A phenylalanine on one of the target's helices sits at the centre of this binding site, with alanines beside it and polar and charged residues around the rim. The target is a DUF3168 domain-containing protein from Rothia terrae, possibly just one domain of it, and the binder is a three-helix miniprotein of 64 residues.

Target sequence: MNPTEFVQTVLSQAIDVPVHSQVPLQVPDTFLLHTMTANRPVANGPVTASMDTSFAISVISPSNAKAFAIAQKVTEIFEDIYEQGKEVGSSGLAYFSAEMLPLKQPNVSAVTEKLSHQYNAQYRLIIT

Starting binder: PTMEERIDRVLDLYNPGQLQEMIPSAKEELRELIETGEINTPAGRADFNLFSVLLAKAQAKAAQ

Co-folded model of the target and the binder:
Amino acid sequence: MNPTEFVQTVLSQAIDVPVHSQVPLQVPDTFLLHTMTANRPVANGPVTASMDTSFAISVISPSNAKAFAIAQKVTEIFEDIYEQGKEVGSSGLAYFSAEMLPLKQPNVSAVTEKLSHQYNAQYRLIIT
Amino acid sequence: PTMEERIDRVLDLYNPGQLQEMIPSAKEELRELIETGEINTPAGRADFNLFSVLLAKAQAKAAQ
Repeated sequence: MNPTEFVQTVLSQAIDVPVHSQVPLQVPDTFLLHTMTANRPVANGPVTASMDTSFAISVISPSNAKAFAIAQKVTEIFEDIYEQGKEVGSSGLAYFSAEMLPLKQPNVSAVTEKLSHQYNAQYRLIIT
Repeated sequence: PTMEERIDRVLDLYNPGQLQEMIPSAKEELRELIETGEINTPAGRADFNLFSVLLAKAQAKAAQ
């Protein structure tokens, strides 16, 4: 599957909150947003190329603790797929790394009019 | 790394105000899991454990 479909499928199957690749028209109080920031094929000789990808993943919630917990769960989900050699559809992970980005101050959401906390992380995923 | 080690790494990035704000947030999540009955499910027990560790570590770091 393509990299965005892989990330969407993995996270939506494992996380109970809405998972989006674009900000939805009706913004939930708590949700996860993923954006592909890099995508490059990696040749493996005569074998089908893997995709070397980077994703910015944001968790947004009016609850700081909940946003934190979901952000940790995202890392755990990818780590488990990588370490266990799991397949999602016909895809898997040949490489995984995560970096938590500097914390942002909470903002009042223009859509929900509630204070929102946001956790941002950058993931590198080599998707097979 | 363990759940405790992951929590420590992130909380080490927090300033004192962020630690103080996390404390009531974690307490509220714990209260909600009990009141909604989610604590009676395996997923709710896992969340309870995570928020309990998060609360304890935030309190400990805030006291430093």

That phenylalanine is F68, and the binder surrounds it with I7, V10, M22 and L54. Every structure and binding change here is a computer prediction, with nothing observed in a lab. Each variant is compared with the reference, the best design so far.

## Valine at 50

L50, on the binder's third helix, rests against the target's A69. Is the L50V variant expected to bind worse? No, about equally, so the reference stays. Valine only grazes A69 and the binder's D47 loses its salt bridge to the target's K73, while binder L11 picks up F68. Either these changes cancel or none matters much.

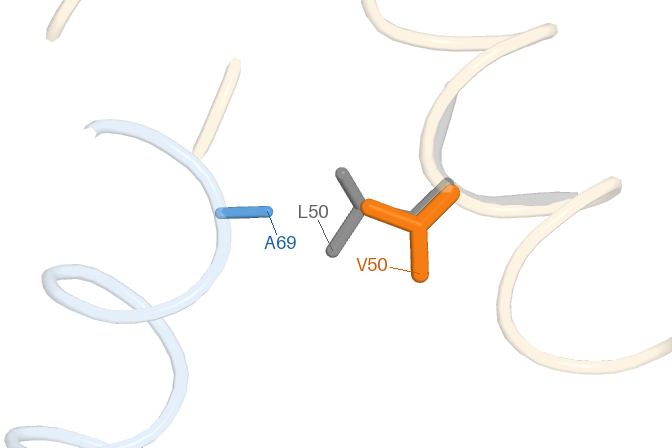
L50V beside the target's A69, with the old side chain gray, the new one orange and target residues blue. Dashes in these pictures mark polar contacts in a single prediction; the description keeps to bonds found in a majority of the models.

## The N-terminus

The binder's P1 just brushes the target's E79. Does P1M hurt or help predicted binding? Neither, and it is dropped. Methionine makes the same glancing contact, as might be expected at a loose chain end, and binder R6 gains a contact with the target's Q72 to no evident benefit.

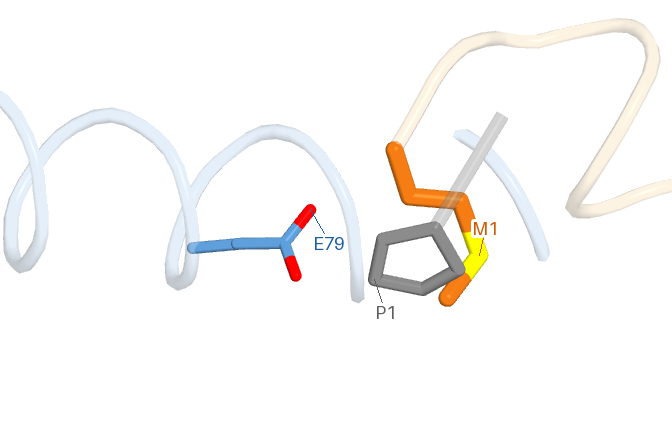
P1M near the target's E79.

## Valine at 22

M22 reaches from the binder's second helix to the target's N64, A65 and F68. Is M22V an upgrade? No, a predicted downgrade. The variant has no reliable docked structure to inspect, but a short, branched valine probably cannot span what methionine does.

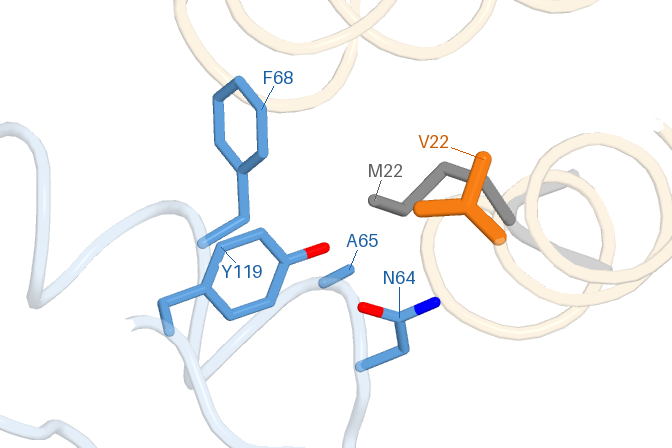
M22V with the target's N64, A65, F68 and Y119.

## Positions 18 and 21

On the binder's second helix, Q18 lightly touches the target's L103, and E21 its H117. Is Q18I with E21H positive, negative or null for affinity? Strongly negative, the model predicts. It cannot place the variant with confidence, so neither substitution can be singled out, and the faint original contacts offer no explanation.

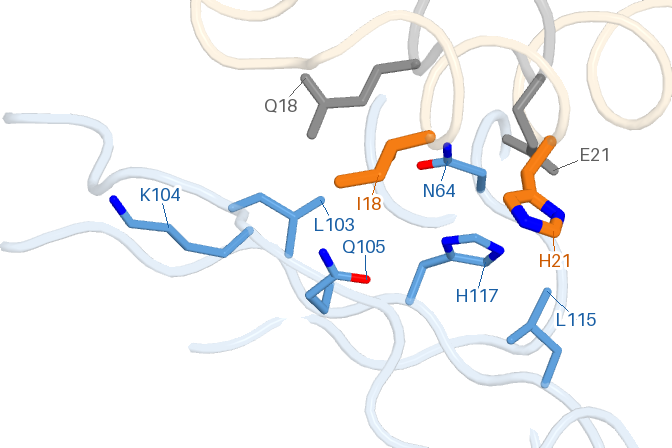
Q18I and E21H among target residues including N64, L103 and H117.

## Phenylalanine at 50

L50F puts an aromatic ring where the binder's leucine meets the target's A69. True or false: this is predicted to favor binding. False; it disfavors binding, and the docking becomes uncertain. Since valine is tolerated here, the ring may simply be too bulky.

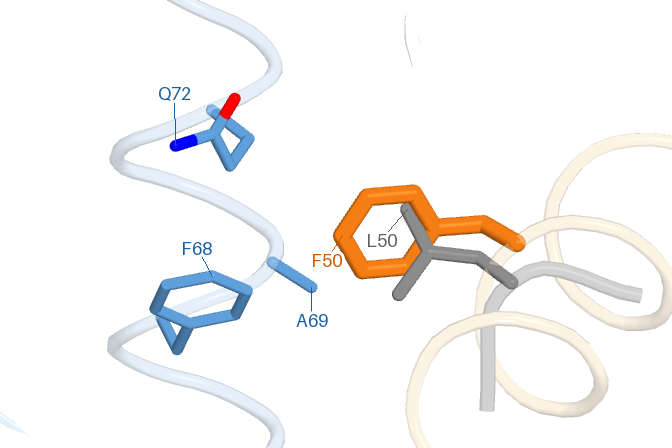
L50F beside the target's F68, A69 and Q72.

## Tryptophan at 51

F51, on the binder's third helix, lies across the target's A65, K66 and A69. What does F51W do to target engagement? It probably weakens it greatly. No dependable pose emerges, but the shallow patch over the two alanines may fit a single ring better than tryptophan's double one.

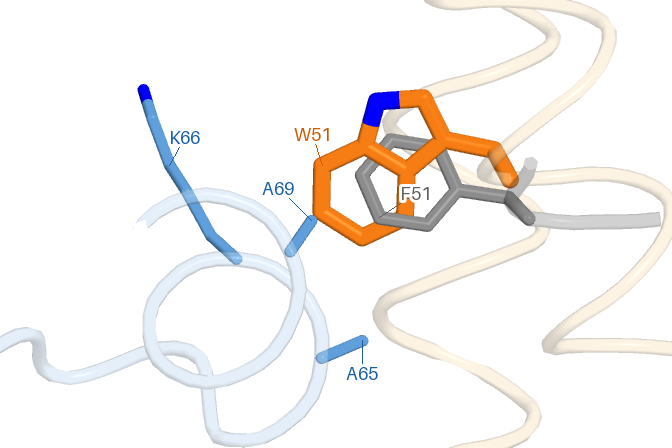
F51W over the target's A65, K66 and A69.

## Positions 14 and 50

Y14, in the loop after the binder's first helix, leans on the target's L103 and Y119 and hydrogen-bonds to the latter. L50 still meets A69. Is a variant with Y14M and L50A expected to bind worse? No, better, and it becomes the reference.

M14 gives up the hydrogen bond but keeps both neighbours and adds F68, while A50 makes no lasting target contact. Binder V10 gains the target's M100, L11 gains F68, and the D47 salt bridge goes. Flexible methionine may let the nonpolar surfaces settle together, though the credit belongs to the pair.

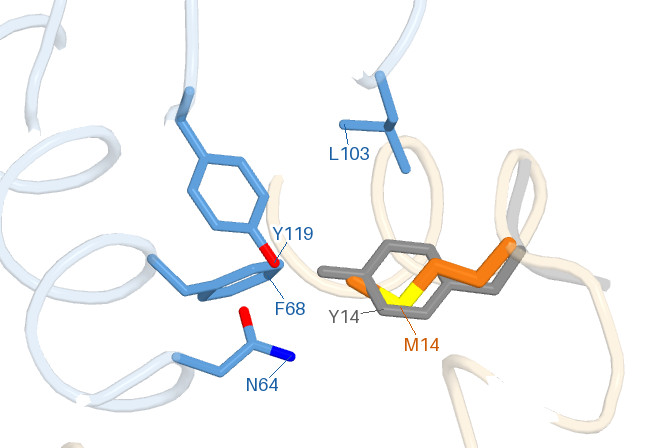
Y14M with the target's N64, F68, L103 and Y119.

## Serine at 13

L13, late in the binder's first helix, only skims the target's L103. Does L13S hurt or help? It helps, by prediction, and joins the reference. Serine has no persistent contact with the target, so the contacts don't explain the gain. Perhaps a small polar residue suits this edge better than an underused leucine.

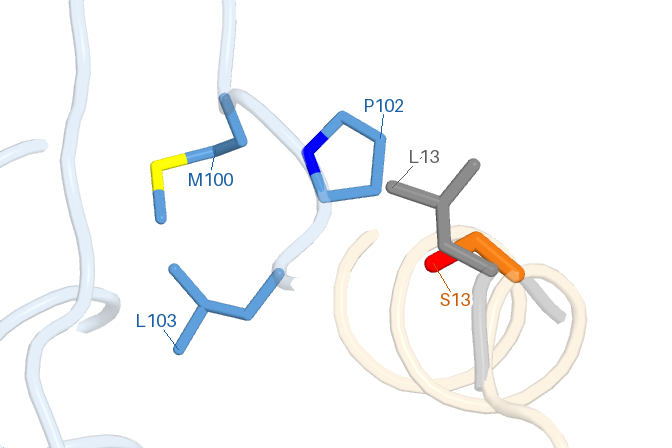
L13S near the target's M100, P102 and L103.

## Tyrosine at 22

The binder's M22 still sits against the target's N64, A65 and F68. Is M22Y an upgrade? No, a steep predicted downgrade. Tyrosine touches the same residues, but the binder shifts: its I7 and M14 come off F68, and its E21 loses a hydrogen bond to N64. With valine also faring poorly, the site seems to need both reach and flexibility.

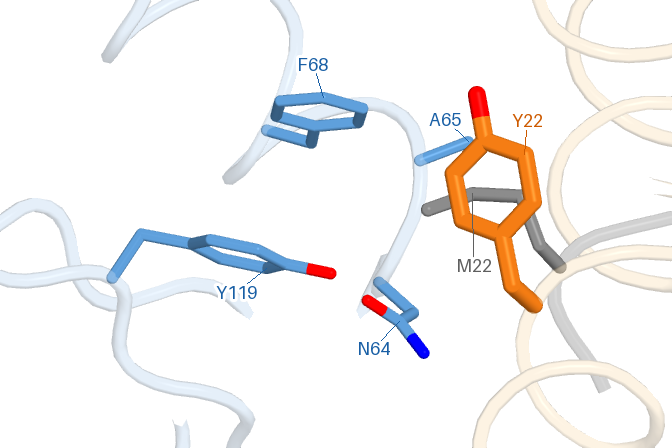
M22Y against the target's N64, A65, F68 and Y119.

## Aspartate at 24

P24, in the binder's second helix, has no regular contact with the target. Is P24D positive, negative or null for affinity? Positive, most likely, and it is carried forward. Aspartate stays clear of the target too, but binder S25 now nestles against A65 and V10 reaches L103, while M14 lets go of F68 and Y119. Proline lacks the backbone NH that helices use for hydrogen bonding, so replacing it may help this helix sit better.

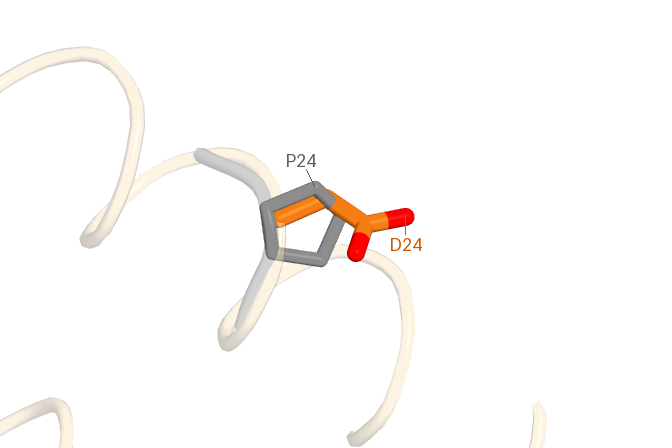
P24D, with no target residue close enough to draw.

## Positions 21 and 54

The binder's E21 hydrogen-bonds to the target's N64, and L54, on the third helix, covers A65 and F68. True or false: E21L with L54Q is predicted to favor binding. False; it strongly disfavors it. L21 cannot make the hydrogen bond and hardly reaches N64, Q54 keeps F68 but loses A65, and V10 slips off L103. Removing a polar partner from the rim and putting one in the greasy centre could both be costly.

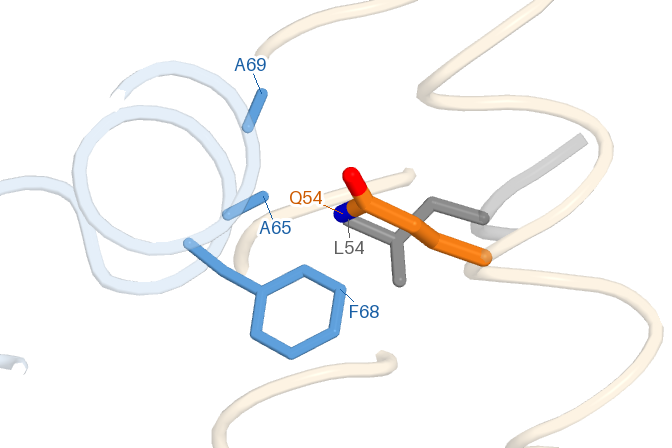
L54Q beside the target's A65, F68 and A69.

## Serine at 21

E21S shortens the binder's hydrogen-bonding partner for the target's N64. What is the consequence for engagement? Probably no change, so glutamate stays. Serine keeps the bond, suggesting that the charge is dispensable. Elsewhere contacts are traded: binder M14 regains Y119, while V10 loses L103 and S25 loses hydrogen bonds to S63 and the N64 backbone.

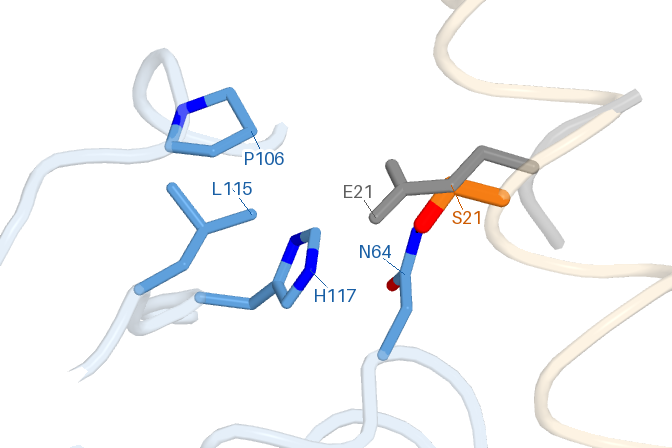
E21S with the target's N64, P106, L115 and H117.

## From alanine to valine at 50

The binder's A50 stands clear of the target. Is the A50V variant expected to bind worse? No, about equally, and alanine is kept. Valine touches F68 and A69 and the D47 salt bridge to K73 returns, but other contacts vanish, including the E21 hydrogen bond to N64. Filling this space apparently brings no net gain.

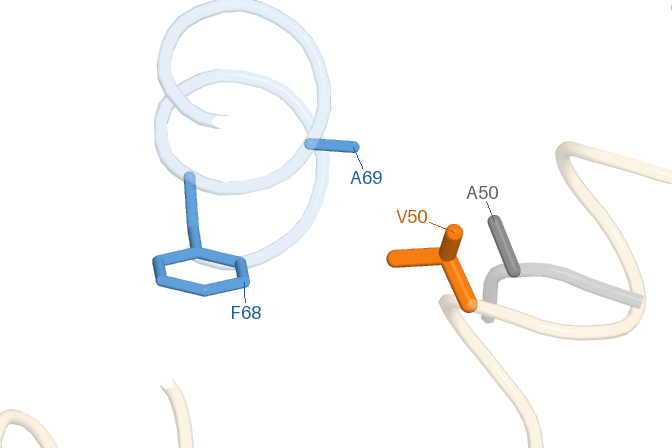
A50V beside the target's F68 and A69.

## Positions 26 and 29

On the binder's second helix, A26 grazes the target's A65 and E29 hydrogen-bonds to S63. Does A26T with E29Y hurt or help? It is predicted to hurt badly. T26 still only grazes A65, Y29 trades the hydrogen bond for a contact with K66, and the S25 packing with A65 and V10 packing with L103 are lost. The missing bond or crowding by threonine could be responsible.

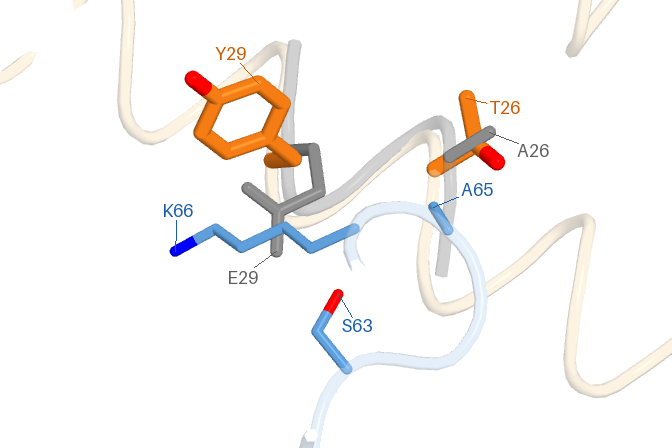
E29Y and A26T near the target's S63, A65 and K66.

## Positions 7 and 26

I7, on the binder's first helix, presses on the target's F68, while A26 lies just off A65. Is I7M with A26K an upgrade? No, a large predicted downgrade, with no trustworthy pose. Lysine may be too long for alanine's space, or methionine may hold F68 less snugly; the pair doesn't tell us which.

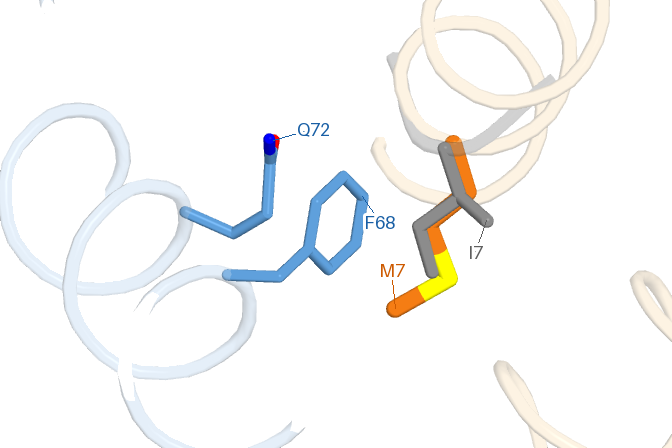
I7M laid onto the reference's pose, with the target's F68 and Q72.

## Positions 7 and 51

The binder's I7 meets the target's F68, and F51 spans A65, K66 and A69. Is I7T with F51W positive, negative or null for affinity? Most likely very negative. Both keep their contacts and even add hydrogen bonds, T7 to Q72 and W51 to the A65 backbone, while V10 loses L103. F51W alone fared very poorly in the starting design, making it the likelier cause, although threonine is not cleared.

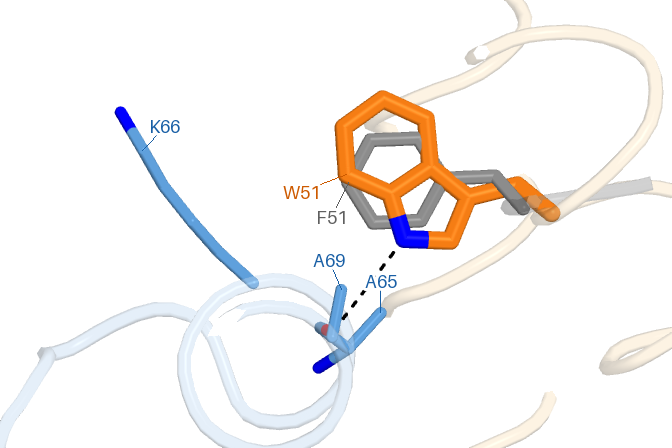
F51W with the target's A65, K66 and A69.

## Tyrosine at 6

R6, on the binder's first helix, lies along the target's T75 and forms a salt bridge with E79. True or false: R6Y is predicted to favor binding. False; it disfavors binding by a wide margin. Tyrosine turns to F68, Q72 and M100, and binder M3 loses the target's E76. The new packing seems a poor substitute for a positive charge beside this acidic stretch.

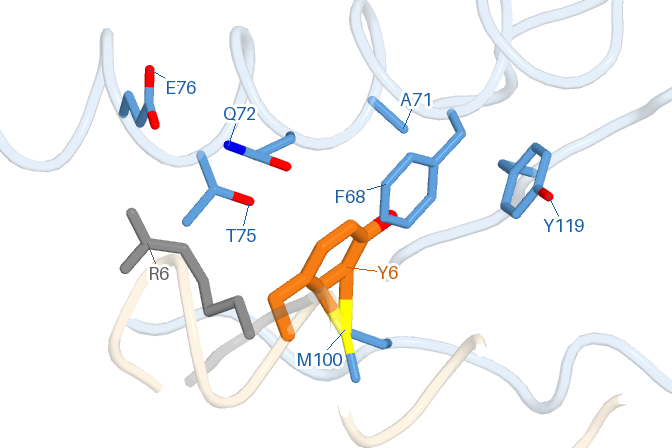
R6Y among target residues including F68, Q72, T75, E76 and M100.

## What this target wants

The best design carries L13S, Y14M, P24D and L50A, and is predicted to bind far better than the start, with a confidently modelled interface.

Final binder: PTMEERIDRVLDSMNPGQLQEMIDSAKEELRELIETGEINTPAGRADFNAFSVLLAKAQAKAAQ

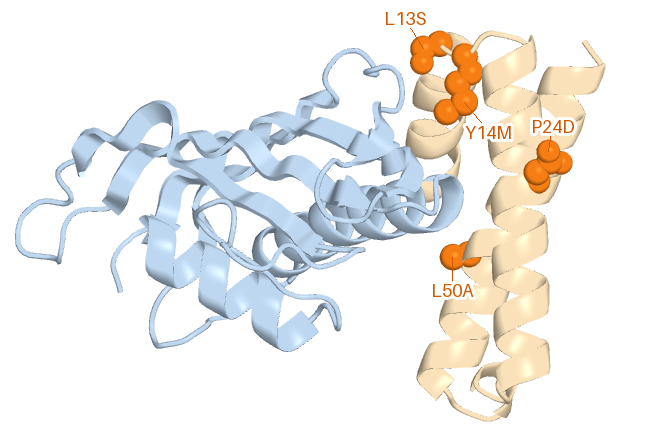
The final complex, with the target pale blue, the binder pale orange and the side chains changed from the start as orange spheres.

The predictions favor a closely fitted nonpolar centre. The binder's I7, V10, M22 and L54 enclose the target's F68, F51 covers A65, K66 and A69, and V10 and M14 meet L103. Position 22 does best with methionine's flexible length, and 51 with phenylalanine.

At the rim, they favor polar partners: arginine at binder position 6 for the target's E79, glutamate or serine at 21 for N64, and S25 and E29 for S63, with S25 also bonding to the backbone of N64 and A65. Away from the main contacts, serine at 13 and aspartate at 24 are preferred, and alanine or valine is enough at 50.

They argue against larger aromatics at 6, 22, 50 and 51, and against valine at 22. Changes at 7, 18, 26, 29 and 54 fared poorly only in pairs, so caution there is less certain. Above all, extra contacts are no guarantee of better predicted binding when they disturb the fit around F68.